Researcher: The target is a bacterial HicB-like antitoxin domain-containing protein.

Target sequence: MRSYKVPIMIEPCEEGGYYAACPSLSGCASQGETYLEVLANIQEAVLGYIESLIAHGDPVPLAPLGEHLVHSAGTI

Starting minibinder: LREIYKLRALIASFYEENRGSALARRAFMALFRALNAIAREVRSDEEERRYAKELEELREKLRRAVEEVARNQ

Modeller: All structures and binding outcomes here are computer predictions, not measurements.

Researcher: The first trial makes L1->I in the binder's opening loop and A12->V in helix 1. L1 grazes target H56, and A12 grazes target Y19 and A29. How is affinity affected?

Modeller: Predicted affinity decreases, and no reliable binding pose emerges. Branched valine may crowd the target surface, though L1->I could also contribute. The starting design stays the parent.

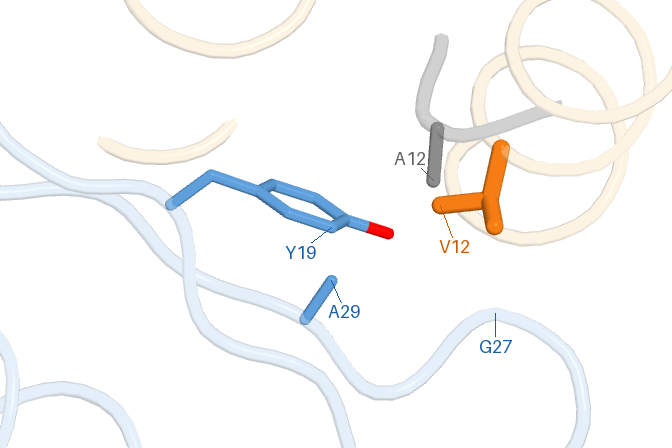
A12->V near target Y19, G27 and A29, with the old side chain gray, the new one orange and target residues blue. The close-ups each come from a single predicted structure, whose polar contacts are dashed; the text goes by what most predictions agree on, which may be fewer bonds.

Researcher: Good or bad for binding: R8->L in helix 1, with M29->F and N36->R in helix 2? R8 brushes target G27, A29 and A45, M29 rests against target C13 and Q31, and N36 hydrogen-bonds to that Q31.

Modeller: Bad, by prediction. The placement is too uncertain to show which substitution is responsible.

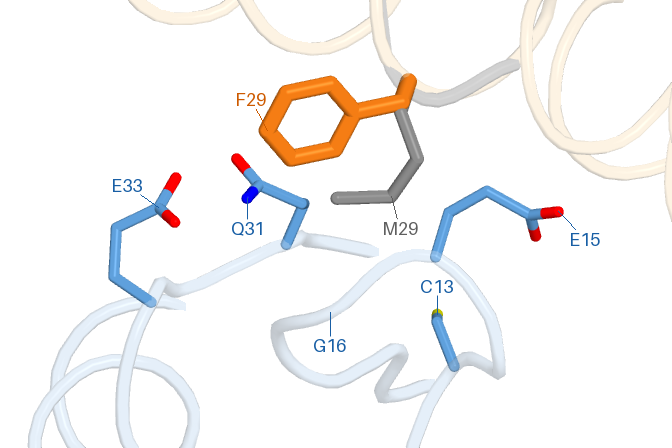
M29->F overlaid on the parent's pose, with target C13, E15, G16, Q31 and E33.

Researcher: How do Y5->F and F32->E alter the interaction? Y5, in helix 1, lies against target G48 and S52 and hydrogen-bonds to the G48 backbone. F32, in helix 2, covers target A29, S30 and Q31.

Modeller: The modelled interaction is diminished, with no dependable pose. Removing a hydroxyl and putting a charge where a ring packed could each be costly.

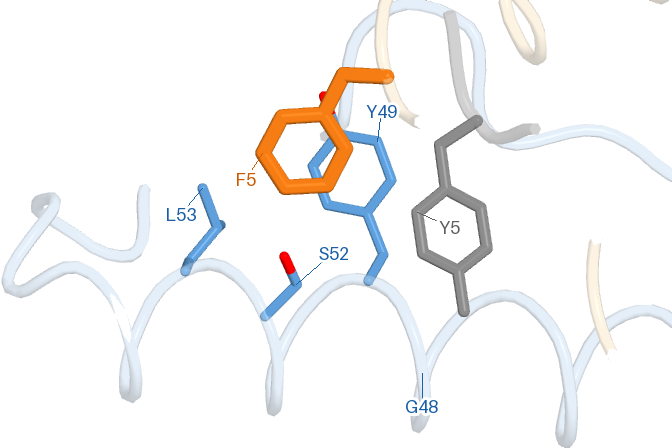
Y5->F with target G48, Y49, S52 and L53.

Researcher: Should I prioritize Y5->I, A12->I and Y15->F, all in helix 1? Y5 and A12 have their starting contacts, while Y15 hydrogen-bonds to target E11 and leans on target Y19.

Modeller: No, predicted binding falls, and the binder finds no clear placement. Both tyrosine hydroxyls disappear while position 12 grows, so there are several suspects.

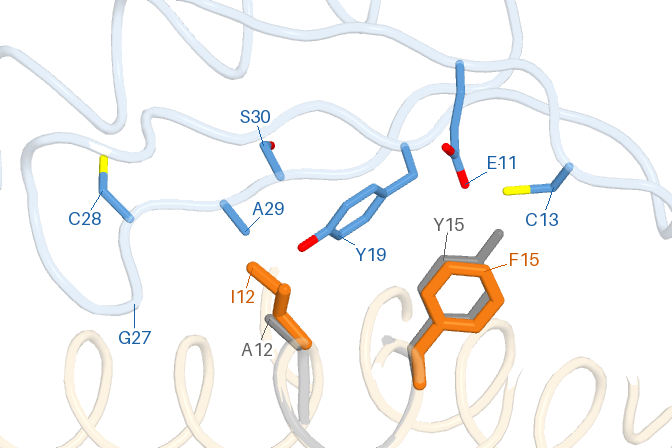
Y15->F and A12->I overlaid on the parent's pose, with target E11, C13, Y19 and G27 through S30.

Researcher: Tighter, looser or the same with R8->N and R25->K? R8 touches the target only lightly, while R25, in helix 2, forms salt bridges with target E14 and E15.

Modeller: About the same in the prediction, so the parent stands. The pose shifts: N8 hydrogen-bonds to the backbone of target A29, and K25 holds no steady contact. Binder R26 picks up a salt bridge to target E14, which may compensate.

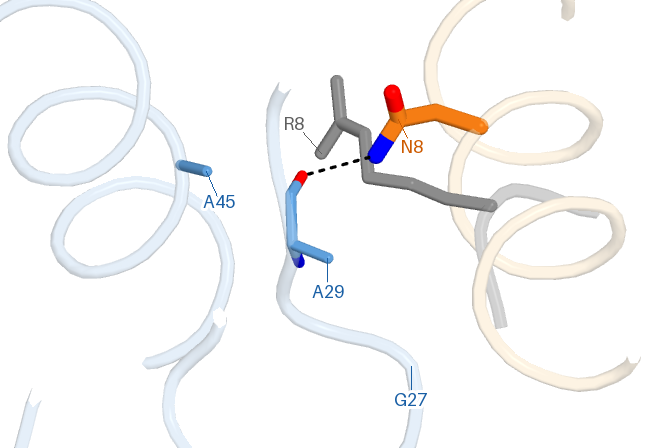
R8->N with target G27, A29 and A45.

Researcher: Does Y15->E with R33->E raise, lower or preserve binding? Y15 contacts target E11 and Y19, and R33, in helix 2, forms a salt bridge with target E33.

Modeller: It lowers predicted binding and leaves the pose unresolved. Each substitution puts an acid where the partner was a glutamate, so repulsion is a likely cause.

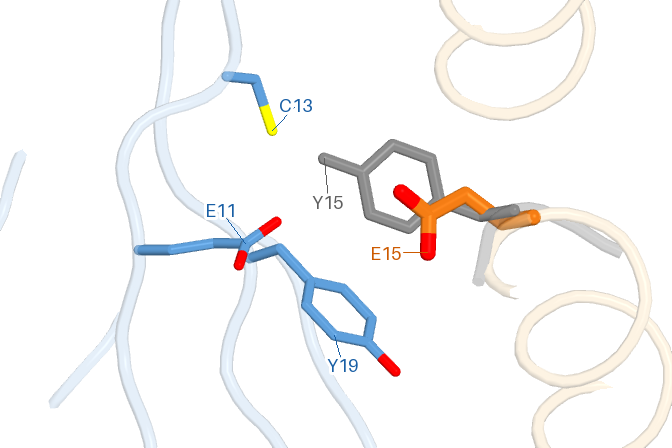
Y15->E overlaid on the parent's pose, with target E11, C13 and Y19.

Researcher: Evaluate the effect of A12->E and A30->E. A12 sits at the edge of target Y19 and A29, while A30, in helix 2, has no lasting target contact.

Modeller: Computed affinity decreases, without a trustworthy pose. I suspect position 12, where glutamate brings bulk and charge to an uncharged patch, but it is not tested alone.

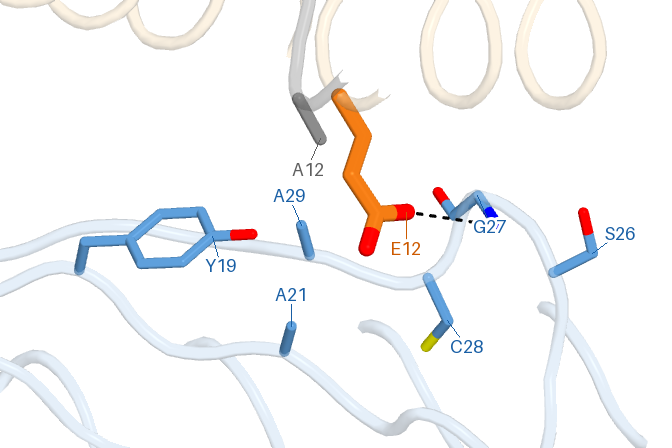
A12->E with target Y19, A21 and S26 through A29.

Researcher: Are A12->G and F32->L good or bad? A12 makes only glancing contacts, and F32 spans target A29, S30 and Q31.

Modeller: Neither, as predicted binding hardly moves, and the parent is unchanged. G12 skims target Y19 and G27, and L32 settles against Y19. A tiny residue at 12 and a smaller hydrophobe at 32 seem tolerable together.

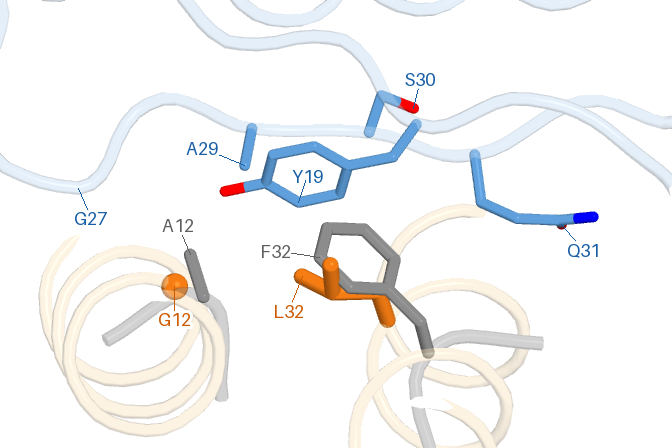
F32->L and A12->G with target Y19, G27, A29, S30 and Q31.

Researcher: How do A22->M, M29->F and N36->R, all in helix 2, alter the interaction? A22 grazes target E15, M29 meets target C13 and Q31, and N36 hydrogen-bonds to that Q31.

Modeller: The predicted interaction is enhanced, and this becomes the parent. M22 lies against target E15, F29 spreads over target C13, G17, Q31 and E33, and R36 reaches target N41. Broader packing may outweigh the loss of binder R25's salt bridge to target E14. The substitutions at 29 and 36 also appear in trial 2, so the difference lies in having A22->M, omitting R8->L, or both.

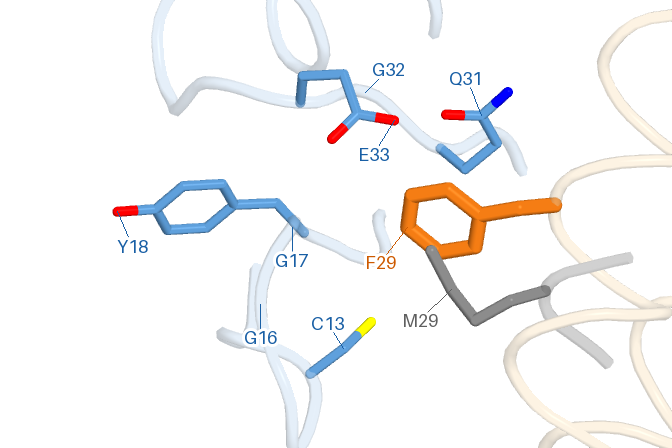
M29->F with target C13, G16 through Y18, and Q31 through E33.

Researcher: Should I prioritize R8->L with F28->A? R8 now rests on target C28 and A45, and F28, in helix 2, on target Y19 and Q31.

Modeller: No, predicted binding falls sharply, and no convincing pose remains. Shortening both side chains may remove too much packing at once.

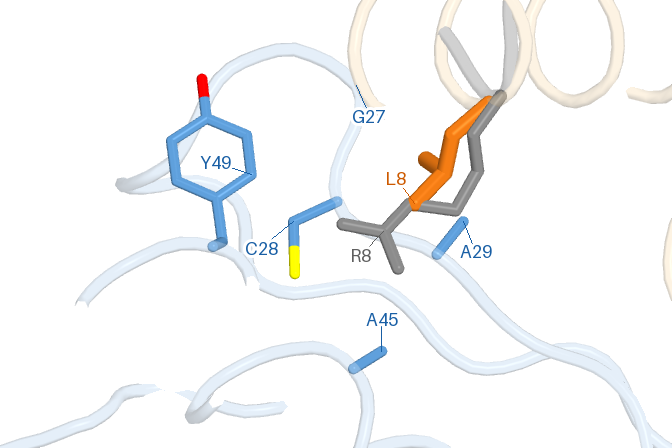
R8->L overlaid on the parent's pose, with target G27, C28, A29, A45 and Y49.

Researcher: What is the verdict on R26->K with F28->A? R26, in helix 2, has no stable target contact, while F28 lies on target Y19 and Q31.

Modeller: Much tighter in the prediction, making this the parent. K26 only brushes target E15, and A28 has no steady contact. However, binder F29 gains target Y18 and Y19, and R25 regains target E14, although M22 leaves target E15. Removing the ring at 28 may let its neighbors seat better, though K26 could share the credit. Trial 10's drop evidently cannot be blamed on F28->A alone.

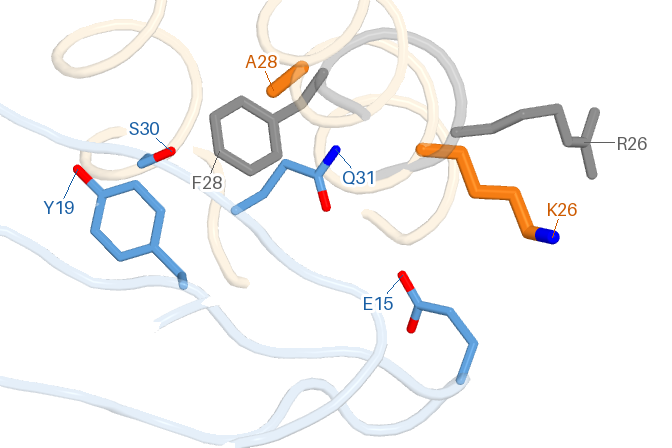
F28->A and R26->K with target E15, Y19, S30 and Q31.

Researcher: Does Y15->M with R40->G raise, lower or preserve binding? Y15 hydrogen-bonds to target E11 and touches target C13 and Y19. R40, in helix 2, hydrogen-bonds to target N41 and forms a salt bridge with target E44.

Modeller: It greatly lowers predicted binding, and the placement becomes unreliable. Neither replacement can reproduce those polar contacts, and glycine may also weaken the helix.

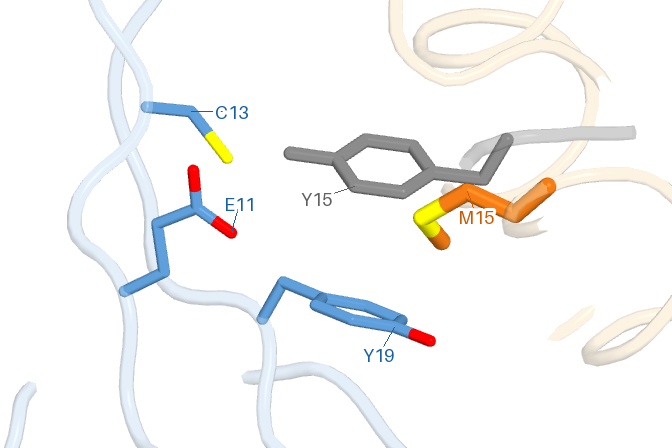
Y15->M with target E11, C13 and Y19.

Researcher: Evaluate A12->M with F32->L. A12 lightly touches target Y19, G27 and A29, and F32 sits against target Y19, A29 and Q31.

Modeller: Predicted affinity decreases steeply, with no settled pose. L32 is tolerated alongside G12 in trial 8, so crowding by methionine is the likelier cause, although the parent differs.

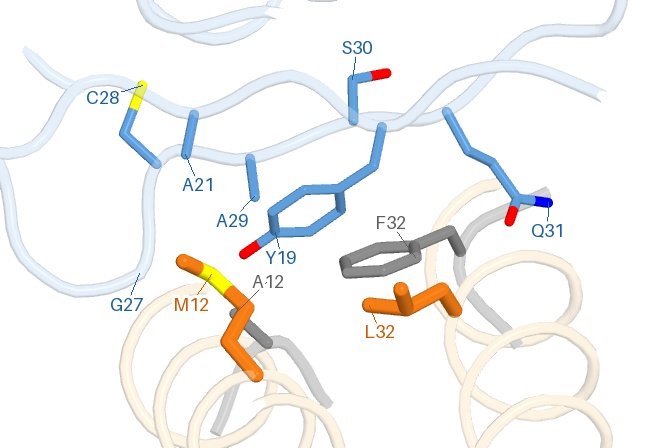
A12->M and F32->L with target Y19, A21 and G27 through Q31.

Researcher: Good or bad: R25->K with F29->L? R25 bridges to target E14 and E15, and F29 covers target C13, G17, Y18, Y19 and Q31.

Modeller: Very bad for predicted binding. K25 holds neither acid, L29 keeps only target C13 and Y19, and binder Y5 loses target G48 and Y49. The smaller footprint at 29 probably matters. K25 is tolerated in trial 5, but that design has R26 to take over a salt bridge.

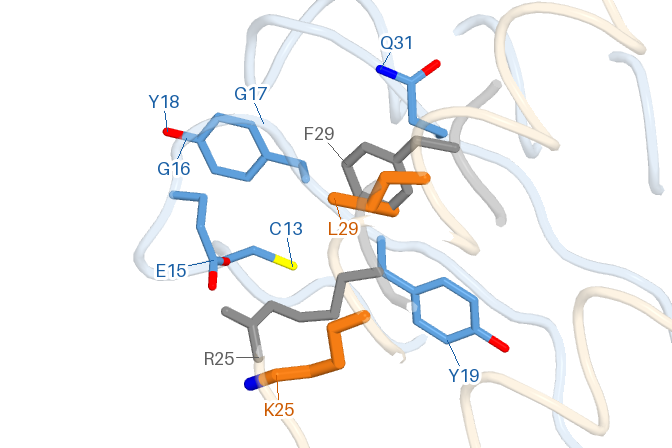
F29->L and R25->K with target C13, E15 through Y19, and Q31.

Researcher: How do R8->L and A12->S alter the interaction? R8 rests against target C28 and A45, while A12 just reaches target Y19, G27 and A29.

Modeller: The computed interaction is enhanced, and this is the new parent. S12 hydrogen-bonds to target Y19 and fits against target G27, while L8 merely skims target G27, C28 and A29. Binder F29 gives up target Y18 and Y19. Serine plausibly helps by adding a hydrogen bond with little bulk. R8->L accompanies losses in trials 2 and 10, so its own value is uncertain.

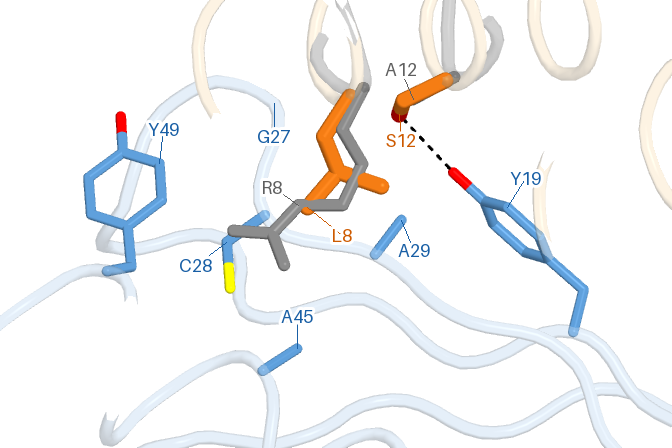
R8->L and A12->S with target Y19, G27, C28, A29, A45 and Y49.

Researcher: Should I prioritize Y5->H, L8->F and A9->I in helix 1? Y5 lies across target G48, Y49 and S52, L8 brushes target G27 through A29, and A9 sits against that G27.

Modeller: No, predicted binding falls a long way. H5 hydrogen-bonds to target S52 but loses target G48, F8 makes little contact, and I9 meets target S26 and G27. Binder S12 loses both its hydrogen bond and its packing, suggesting that the added bulk at 8 and 9 pushes the helix away.

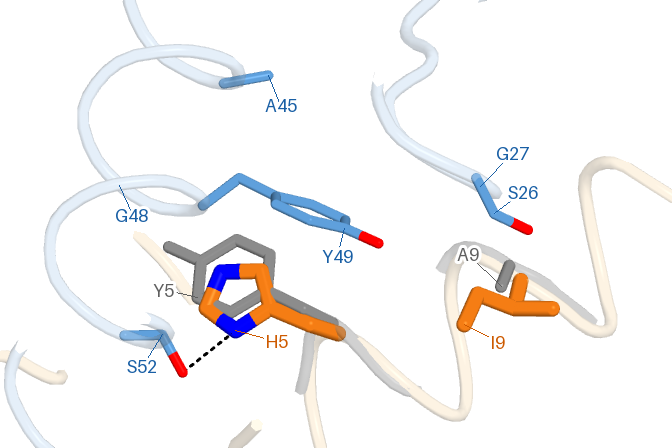
Y5->H and A9->I with target S26, G27, A45, G48, Y49 and S52.

Researcher: Which design is best overall, and what does this target want?

Modeller: The trial 15 design, predicted to bind far better than the start, with a confidently modelled interface. It carries R8->L, A12->S, A22->M, R26->K, F28->A, M29->F and N36->R.

Final sequence: LREIYKLLALISSFYEENRGSMLARKAAFALFRALRAIAREVRSDEEERRYAKELEELREKLRRAVEEVARNQ

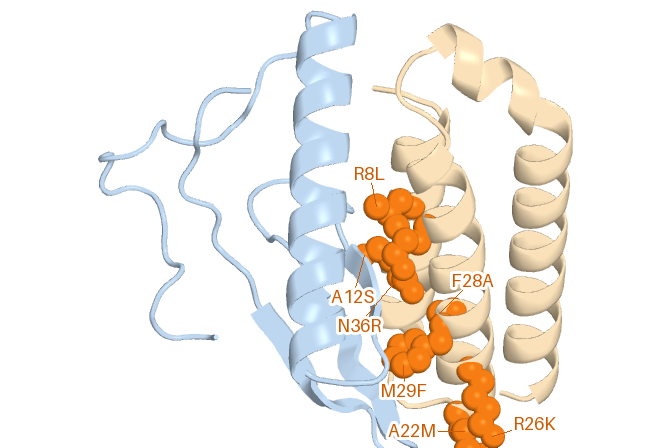
The final complex, with the target pale blue, the binder pale orange and side chains that differ from the start as orange spheres.

Modeller: The predictions favor small binder residues facing target G27: alanine at 9 and serine at 12, which also bonds to target Y19. Around them, they favor aromatics: Y5 on the target helix at G48, Y49 and S52, Y15 by target E11 and Y19, and F29 and F32 over the target's strands near Q31. Position 32 can accept leucine in one setting, and 28 needs no ring.

Arginines suit the target's acids, with binder R19 meeting E11, R25 meeting E14 and E15, R33 meeting E33, and R40 meeting E44. Binder R36 hydrogen-bonds to target S30 and Q31, and binder E16 to target Y19. At the edge, binder L1, R2 and D45 engage the target between Y49 and D58.

The predictions disfavor bulk at binder position 12, acids facing target glutamates, replacing Y5 or Y15, and trimming F29. Every trial combines substitutions, so these preferences are inferences from the overall pattern.